The starting design was a 125-residue nanobody (VHH) modelled against the AbiEi antitoxin, a transcriptional regulator.

Target sequence, possibly a single domain of the protein: MKLNKNEEWIISYLKGKDYVSPSVIGKTHSQAFGFSETHHSSWASPICLRLVKKGLLLRNDKGHYKLNEI

Starting design: QVQLVESGGGSVQAGGSLRLSCAASGRTSSLRVMAWFRQAPGKERENVAVIFLEYDFTYYAESVKGRFTISRDNAKNTVYLQMNSLKPEDTAVYYCAAAGEIKGYVSRPEGYDYWGQGTQVTVSS

The two are predicted to dock like this:
Amino acid sequence: MKLNKNEEWIISYLKGKDYVSPSVIGKTHSQAFGFSETHHSSWASPICLRLVKKGLLLRNDKGHYKLNEI
Amino acid sequence: QVQLVESGGGSVQAGGSLRLSCAASGRTSSLRVMAWFRQAPGKERENVAVIFLEYDFTYYAESVKGRFTISRDNAKNTVYLQMNSLKPEDTAVYYCAAAGEIKGYVSRPEGYDYWGQGTQVTVSS
């Protein structure tokens, strides 16, 4: 099984970080690739939720995400 | 419905190496994550390494990074822990753990449904 490019980027971005909001994840992604700023949370949330279902991310009560790492 | 059996423990001098094995049997196709934990006398059980079986992602406790490697065979029924540059503080009973559904922190024992009996690792100075 393979993750898509967006999933892999989010996992790499979250390494070693505490919980991060989906708006920050999406904004950082847009800035890293030179995209116009739009809909950062709407881009990030569905991807992060799929990763939570796969067990690769954790989600707290504020809807922020952290890598499920040691 | 899943049984785990650890092997490969023993005594070794500091700086030495050991390789632990965890053989899984039963309904192993349902497993999503396997891990090694360890428990030293008088201490709580702590996570050492985790492998996400579907994606082959691995994570390690900071105290073992660069020295220990978790891996698995092609059949996904056996998970290994290669332990290099062993230190006296690595002395513990090592447990293999597995889960079919990941419902929380993979670093915490409560996230795992199946446990082996443990294998002793003793590292002398």
């Amino acid at each position: 099984m393979k993750l898509n490019k967006n999933e892999e980027w989010i996992i790499s971005y979250l390494k070693g970080k505490d919980y991060v909001s989906p708006s920050v994840i999406g904004k950082t992604h847009s800035q890293a690739f030179g995209f116009s700023e739009t809909h950062h949370s709407s881009w990030a949330s569905p991807i992060c939720l799929r990763l939570v279902k796969k067990g690769l991310l954790l989600r707290n009560d504020k809807g922020h995400y952290k890598l499920n790492e040691i | 419905q899943v049984q785990l059996v650890e092997s490969g423990g023993g005594s070794v001098q500091a700086g030495g190496s050991l390789r632990l094995s965890c053989a899984a049997s039963g309904r192993t196709s349902s497993l999503r994550v396997m891990a090694w934990f360890r428990q030293a006398p008088g201490k709580e059980r702590e996570n050492v390494a985790v492998i996400f079986l579907e994606y082959d992602f691995t994570y390690y406790a900071e105290s073992v990074k660069g020295r220990f490697t978790i891996s698995r065979d092609n059949a996904k029924n056996t998970v290994y822990l290669q332990m290099n540059s062993l230190k006296p503080e690595d002395t513990a009973v090592y447990y293999c753990a597995a889960a079919g559904e990941i419902k929380g922190y993979v670093s915490r024992p409560e996230g795992y449904d199946y446990w082996g009996q443990g294998t002793q690792v003793t590292v002398s100075s």

Residues are numbered sequentially along each chain, without an antibody numbering scheme. All structures and changes in binding were computed, not measured.

The binder sat on a surface made largely of target loops. In its CDR2, F52, Y55 and F57 gathered around target L56, with Y55 also reaching target M1, L3 and K54. Binder E54 touched target M1, while binder Y59 lay along the target's C-terminal L67, E69 and I70. That last residue also met binder N47, V50 and S107.

In CDR3, the backbones of binder G104 and V106 hydrogen-bonded to target N68. Binder Y105 rested on target L58 and hydrogen-bonded to target Y19, and binder I102 covered target G55. Each mutant was compared with the reference, meaning the best design up to that point.

## Mutant F57I

F57I, in the binder's CDR2, was predicted to strongly favor binding to the target. The phenylalanine had touched target L3, I11 and L56. Isoleucine kept only L56, while binder Y59 gained a contact with target N68. A smaller, branched hydrophobic residue may have let this stretch of CDR2 settle more comfortably, even though it reached less of the target itself. This mutant became the reference.

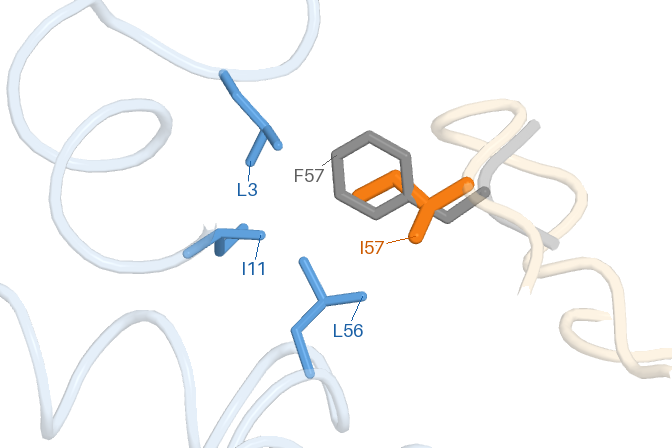
F57I beside target L3, I11 and L56, with the old side chain in gray, the new one in orange and target residues in blue. Dashes in these pictures mark polar contacts in a single prediction; the text counts only contacts that most of the models share.

## Mutant E54R

The E54R mutant looked like a large step backward in predicted binding. In the reference, this CDR2 glutamate had no persistent contact with the target, yet with arginine the binder could not be placed reliably. Lost contacts therefore did not explain the result. One possibility is that a positive charge was unwelcome near the target's N-terminus and K2. E54 was kept.

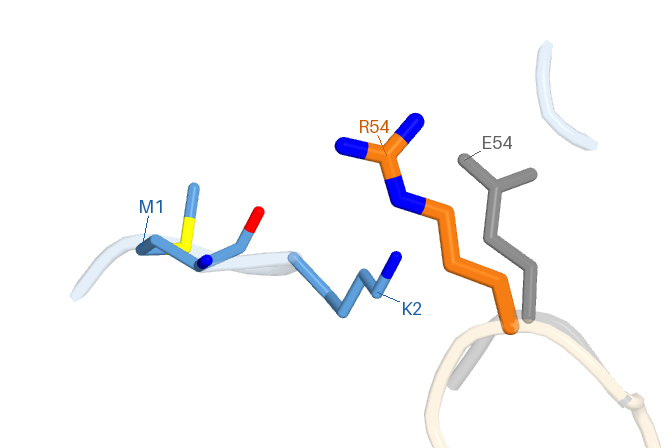
E54R overlaid on the reference pose, with target M1 and K2.

## Mutant F52I

The computed binding call for F52I was a heavy loss. The CDR2 phenylalanine had rested against target L56, and the mutant had no well-defined position on the target. Isoleucine is also hydrophobic, so the site probably depended on the reach or flat face of the ring. The reference stayed as it was.

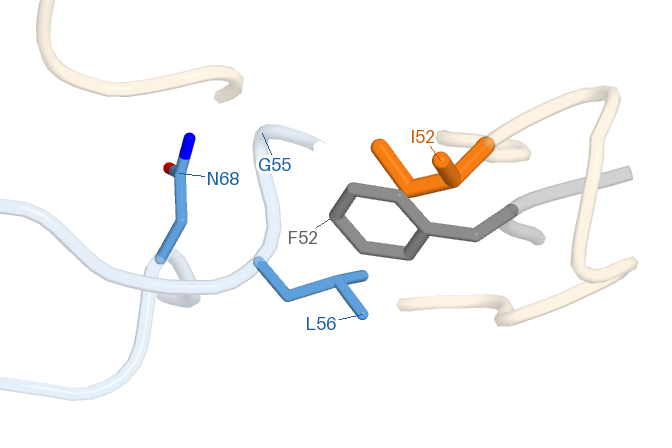
F52I with target G55, L56 and N68.

## Mutant S107I

The thing to know about S107I was that it greatly weakened the modelled interaction. The small CDR3 serine had sat against target I70, and no dependable complex emerged with isoleucine. Pairing hydrophobic side chains can help, but binder N47, V50 and Y59 already surrounded that target residue, and there may have been no room for more bulk. Serine was retained.

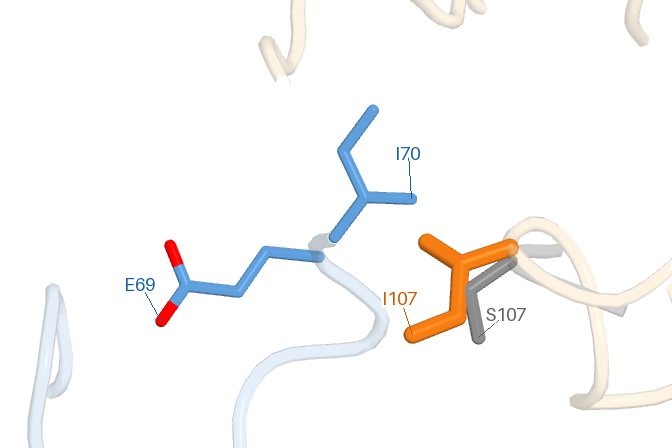
S107I superimposed on the reference pose, beside target E69 and I70.

## Mutant Y105F

Y105F, within CDR3, had a roughly neutral influence on predicted binding. Removing the hydroxyl removed the hydrogen bond to target Y19, while the ring stayed against target L58. The bond apparently contributed little, as often happens when water can satisfy the same groups. The mutation was not carried forward.

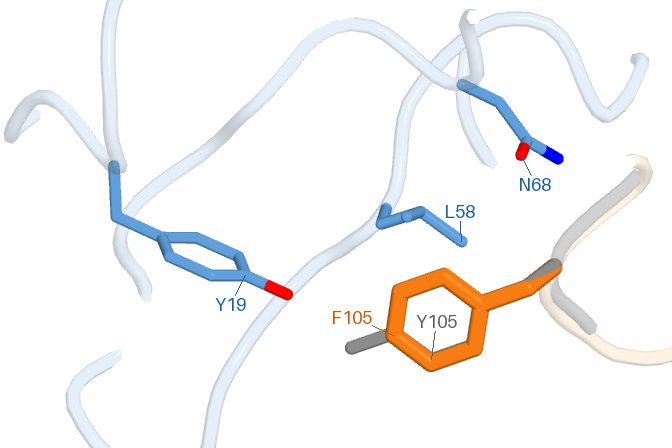
Y105F with target Y19, L58 and N68.

## Mutant Y55W

In the predictions, the Y55W mutant looked like a wash. Tryptophan lay against target L3, K54 and L56, just as the CDR2 tyrosine had in the reference. Either aromatic residue seemed able to cover the leucines and the neighboring lysine, and the larger ring found no new partner. The reference kept Y55.

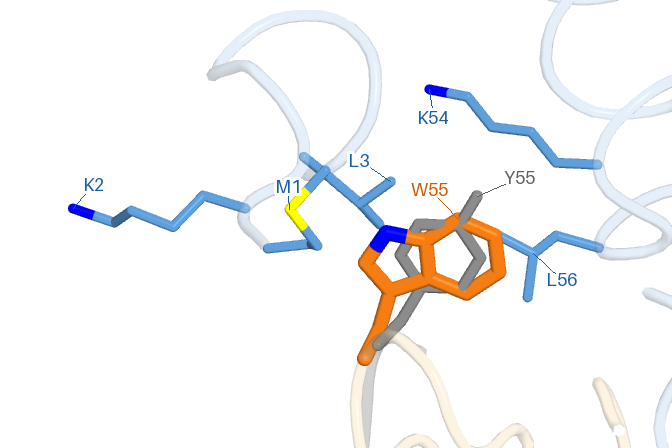
Y55W among target M1, K2, L3, K54 and L56.

## Mutant Y59Q

For Y59Q, the predicted binding call was a loss. The CDR2 tyrosine had stretched along target L67, N68, E69 and I70. Glutamine still touched E69 and I70 and formed hydrogen bonds to the target backbone at N68 and I70, but no longer reached L67. A backbone hydrogen bond also appeared between binder E54 and target M1. The new polar bonds apparently did not make up for the ring's packing, and the mutation was dropped.

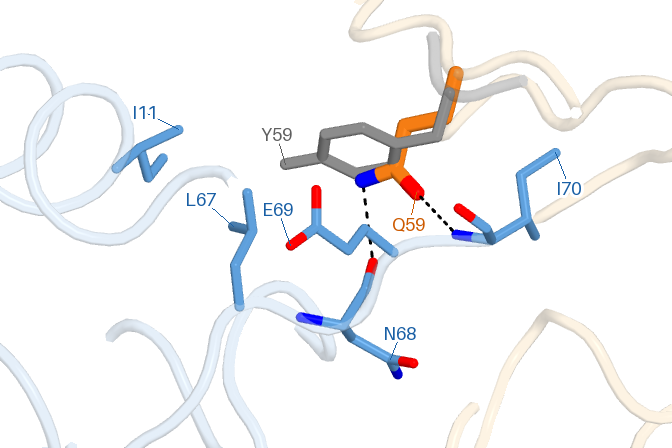
Y59Q with target I11, L67, N68, E69 and I70.

## Mutant V106I

V106I left the modelled strength of the interaction about where it was. Like valine, isoleucine at this CDR3 position leaned on target N68 and hydrogen-bonded to it through the backbone. It also reached target E69, while binder S107 lost touch with target I70. These changes may have offset each other, with the shared β-branched shape preserving the loop. V106 remained in the reference.

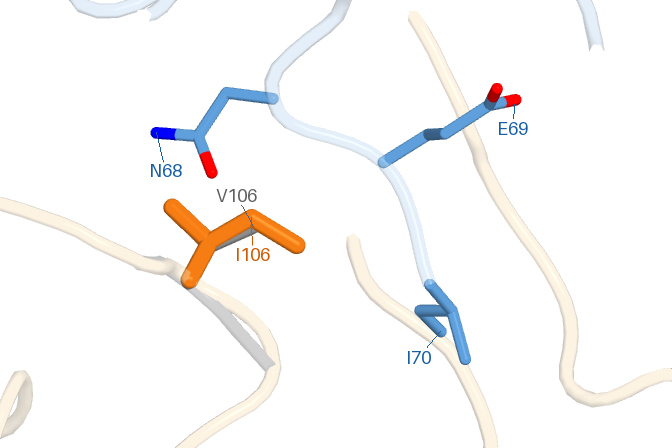
V106I beside target N68, E69 and I70.

## Mutant I57A

I57A, in CDR2, was predicted to strongly disfavor binding. Isoleucine had been in contact with target L56, and trimming it to a methyl group left the binder without a reliable placement. Together with F57I, this suggested a preferred size at position 57: less bulky than phenylalanine, but large enough to meet the target leucine. I57 was kept.

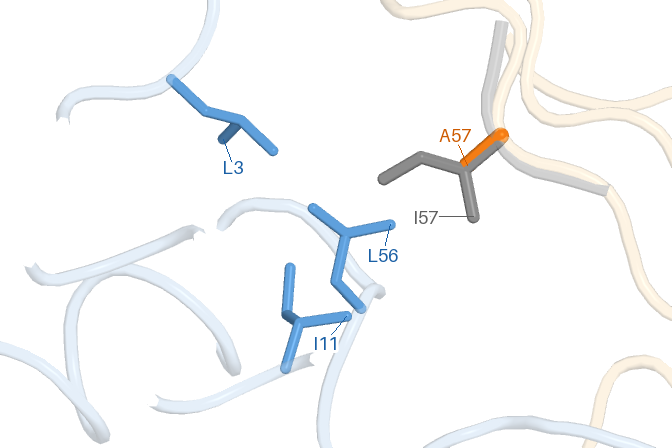
I57A overlaid on the reference pose, with target L3, I11 and L56.

## Mutant Y59H

The Y59H mutant looked about even with the reference in computed binding. Histidine kept the tyrosine's contacts with target L67 and E69 and gave up those with N68 and I70. Since glutamine had fared worse, a flat ring reaching target L67 may have been what mattered at this CDR2 position. The reference did not change.

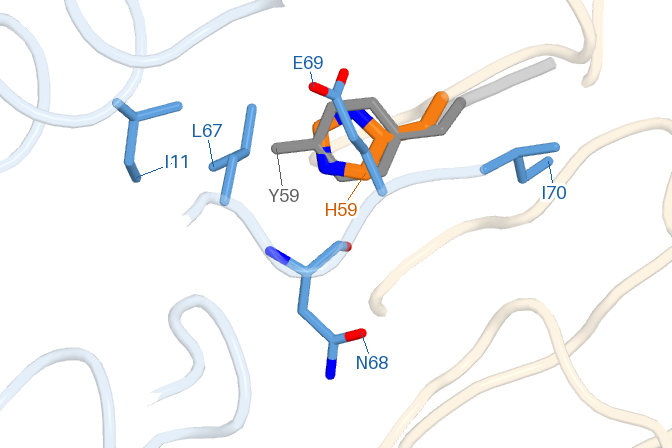
Y59H with target I11, L67, N68, E69 and I70.

## Mutant Y55R

The binding prediction for Y55R was a large loss. The CDR2 tyrosine had covered target L3, K54 and L56, whereas the arginine mutant gave no trustworthy arrangement of the complex. Tryptophan had been tolerated here, so the likely problem was a flexible, positively charged side chain facing leucines and a lysine. Tyrosine stayed.

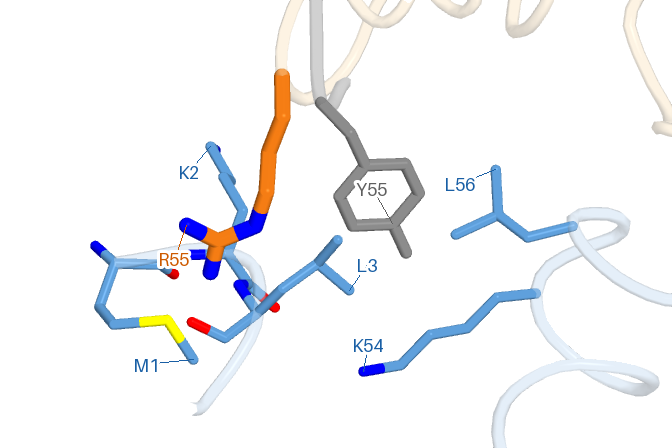
Y55R superimposed on the reference pose, among target M1, K2, L3, K54 and L56.

## Mutant G111Q

The thing to know about G111Q was that it strengthened the predicted interaction. Neither glycine nor glutamine at this CDR3 position made lasting contact with the target, so the contacts offered no explanation. Replacing a flexible glycine may have steadied the loop from outside the interface. The mutation was carried forward, making F57I+G111Q the reference.

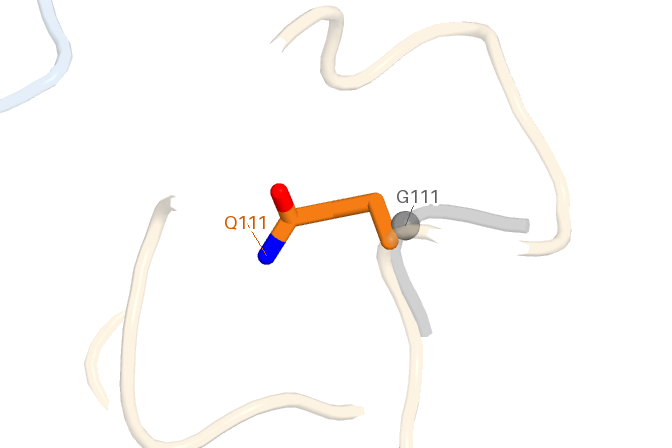
G111Q, with no target residue near enough to be drawn.

## Mutant Y105L

Y105L, in the binder's CDR3, had little influence on computed binding. Leucine maintained the contact with target L58 and could not form the tyrosine's hydrogen bond to target Y19. Along with Y105F, this implied that neither the hydroxyl nor the aromatic ring was needed, and that nonpolar surface against the target leucine was enough. The reference was unchanged.

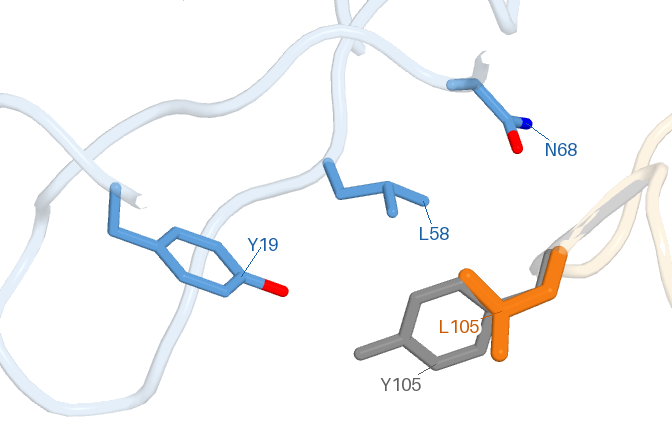
Y105L with target Y19, L58 and N68.

## Mutant V106Q

The V106Q mutant looked like a major setback in the predictions. Valine had supplied both packing and a backbone hydrogen bond to target N68, and with glutamine the binder's position became uncertain. Glutamine has the same backbone groups, so its longer, polar side chain presumably packed poorly or failed to hold CDR3 in shape. The mutation was not kept.

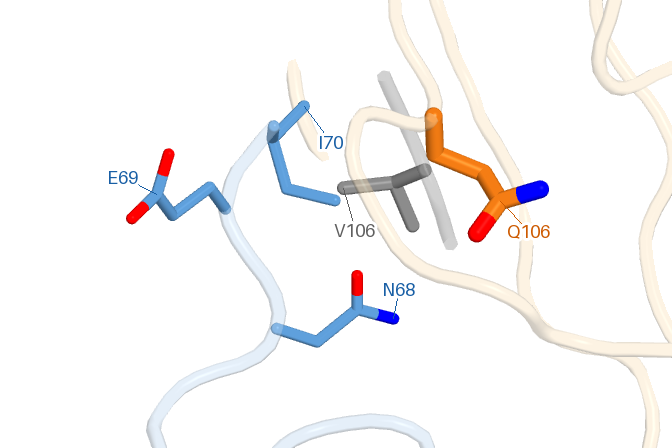
V106Q with target N68, E69 and I70.

## Mutant Y105P

The computed binding call for Y105P was a gain. Proline stayed against target L58 without the hydrogen bond to target Y19, and binder E54 picked up a contact with target M1. Phenylalanine and leucine had also touched target L58 with no benefit, which pointed to proline's restricted backbone. It may have held binder G104 and V106, on either side, in position to bond with target N68. The reference became F57I+Y105P+G111Q.

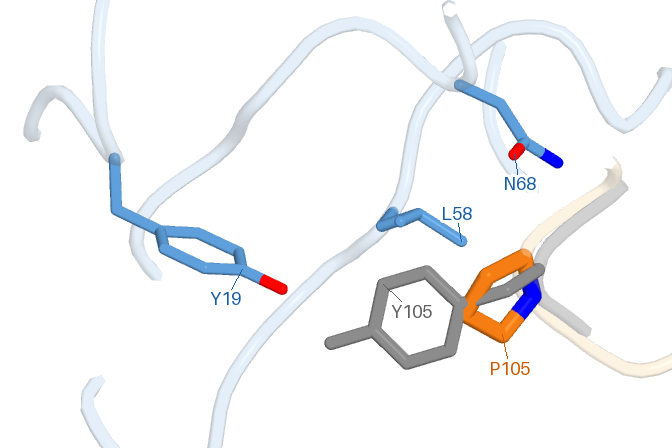
Y105P beside target Y19, L58 and N68.

## Mutant V106L

V106L weakened the modelled interaction with the target. Leucine preserved both the packing and the backbone hydrogen bond at target N68, but binder F52 lost its contact with that residue and gained one with target G55. Isoleucine had been tolerated and glutamine had not, although both were tried before P105 was present. The pattern suggested that this CDR3 site preferred a hydrophobic residue branched close to the backbone. V106 was retained.

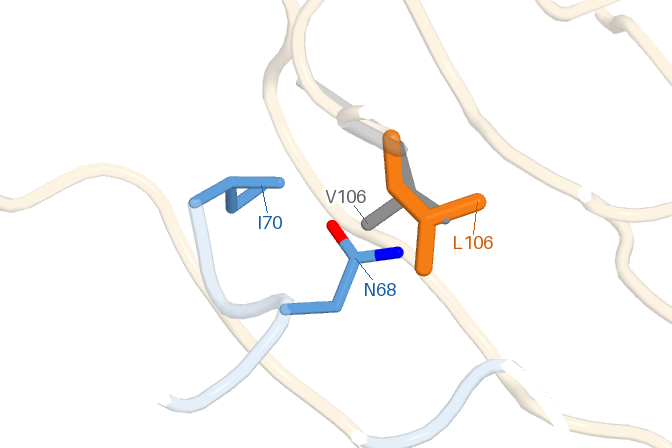
V106L with target N68 and I70.

## The resulting design

The best design of the series was F57I+Y105P+G111Q, which was predicted to bind far better than the start.

Final sequence: QVQLVESGGGSVQAGGSLRLSCAASGRTSSLRVMAWFRQAPGKERENVAVIFLEYDITYYAESVKGRFTISRDNAKNTVYLQMNSLKPEDTAVYYCAAAGEIKGPVSRPEQYDYWGQGTQVTVSS

Its interface was modelled with confidence and covered much the same surface as the starting one. It also included hydrogen bonds from binder R32, in CDR1, to the backbone of target K53 and K54.

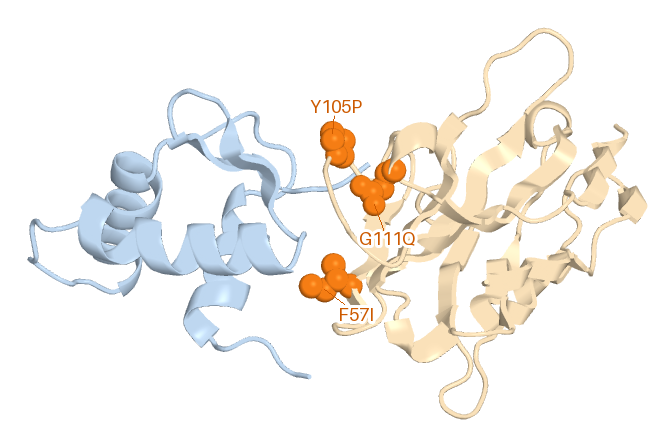
The whole final complex, with the target in pale blue, the binder in pale orange and the side chains changed by F57I+Y105P+G111Q as orange spheres.

## What this target wants from a binder

Around target L3 and L56, the predictions favored hydrophobic CDR2 side chains of particular shapes: phenylalanine at binder position 52, tyrosine or tryptophan at 55, and a mid-sized isoleucine at 57. Along target L67 and E69, they favored a ring at binder position 59, either tyrosine or histidine.

Around target N68, they favored a CDR3 that offered backbone hydrogen bonds from positions 104 and 106, with proline at 105 against target L58 and a β-branched valine or isoleucine at 106. The small serine at binder position 107 suited the space beside target I70. Away from the contact surface, glutamine was preferred to glycine at binder position 111.

The binder changes to avoid, according to the predictions, were arginine at 54 or 55, isoleucine at 52 or 107, alanine or phenylalanine at 57, and glutamine or leucine at 106. Trading the ring at 59 for glutamine was also disfavored, even though it added hydrogen bonds.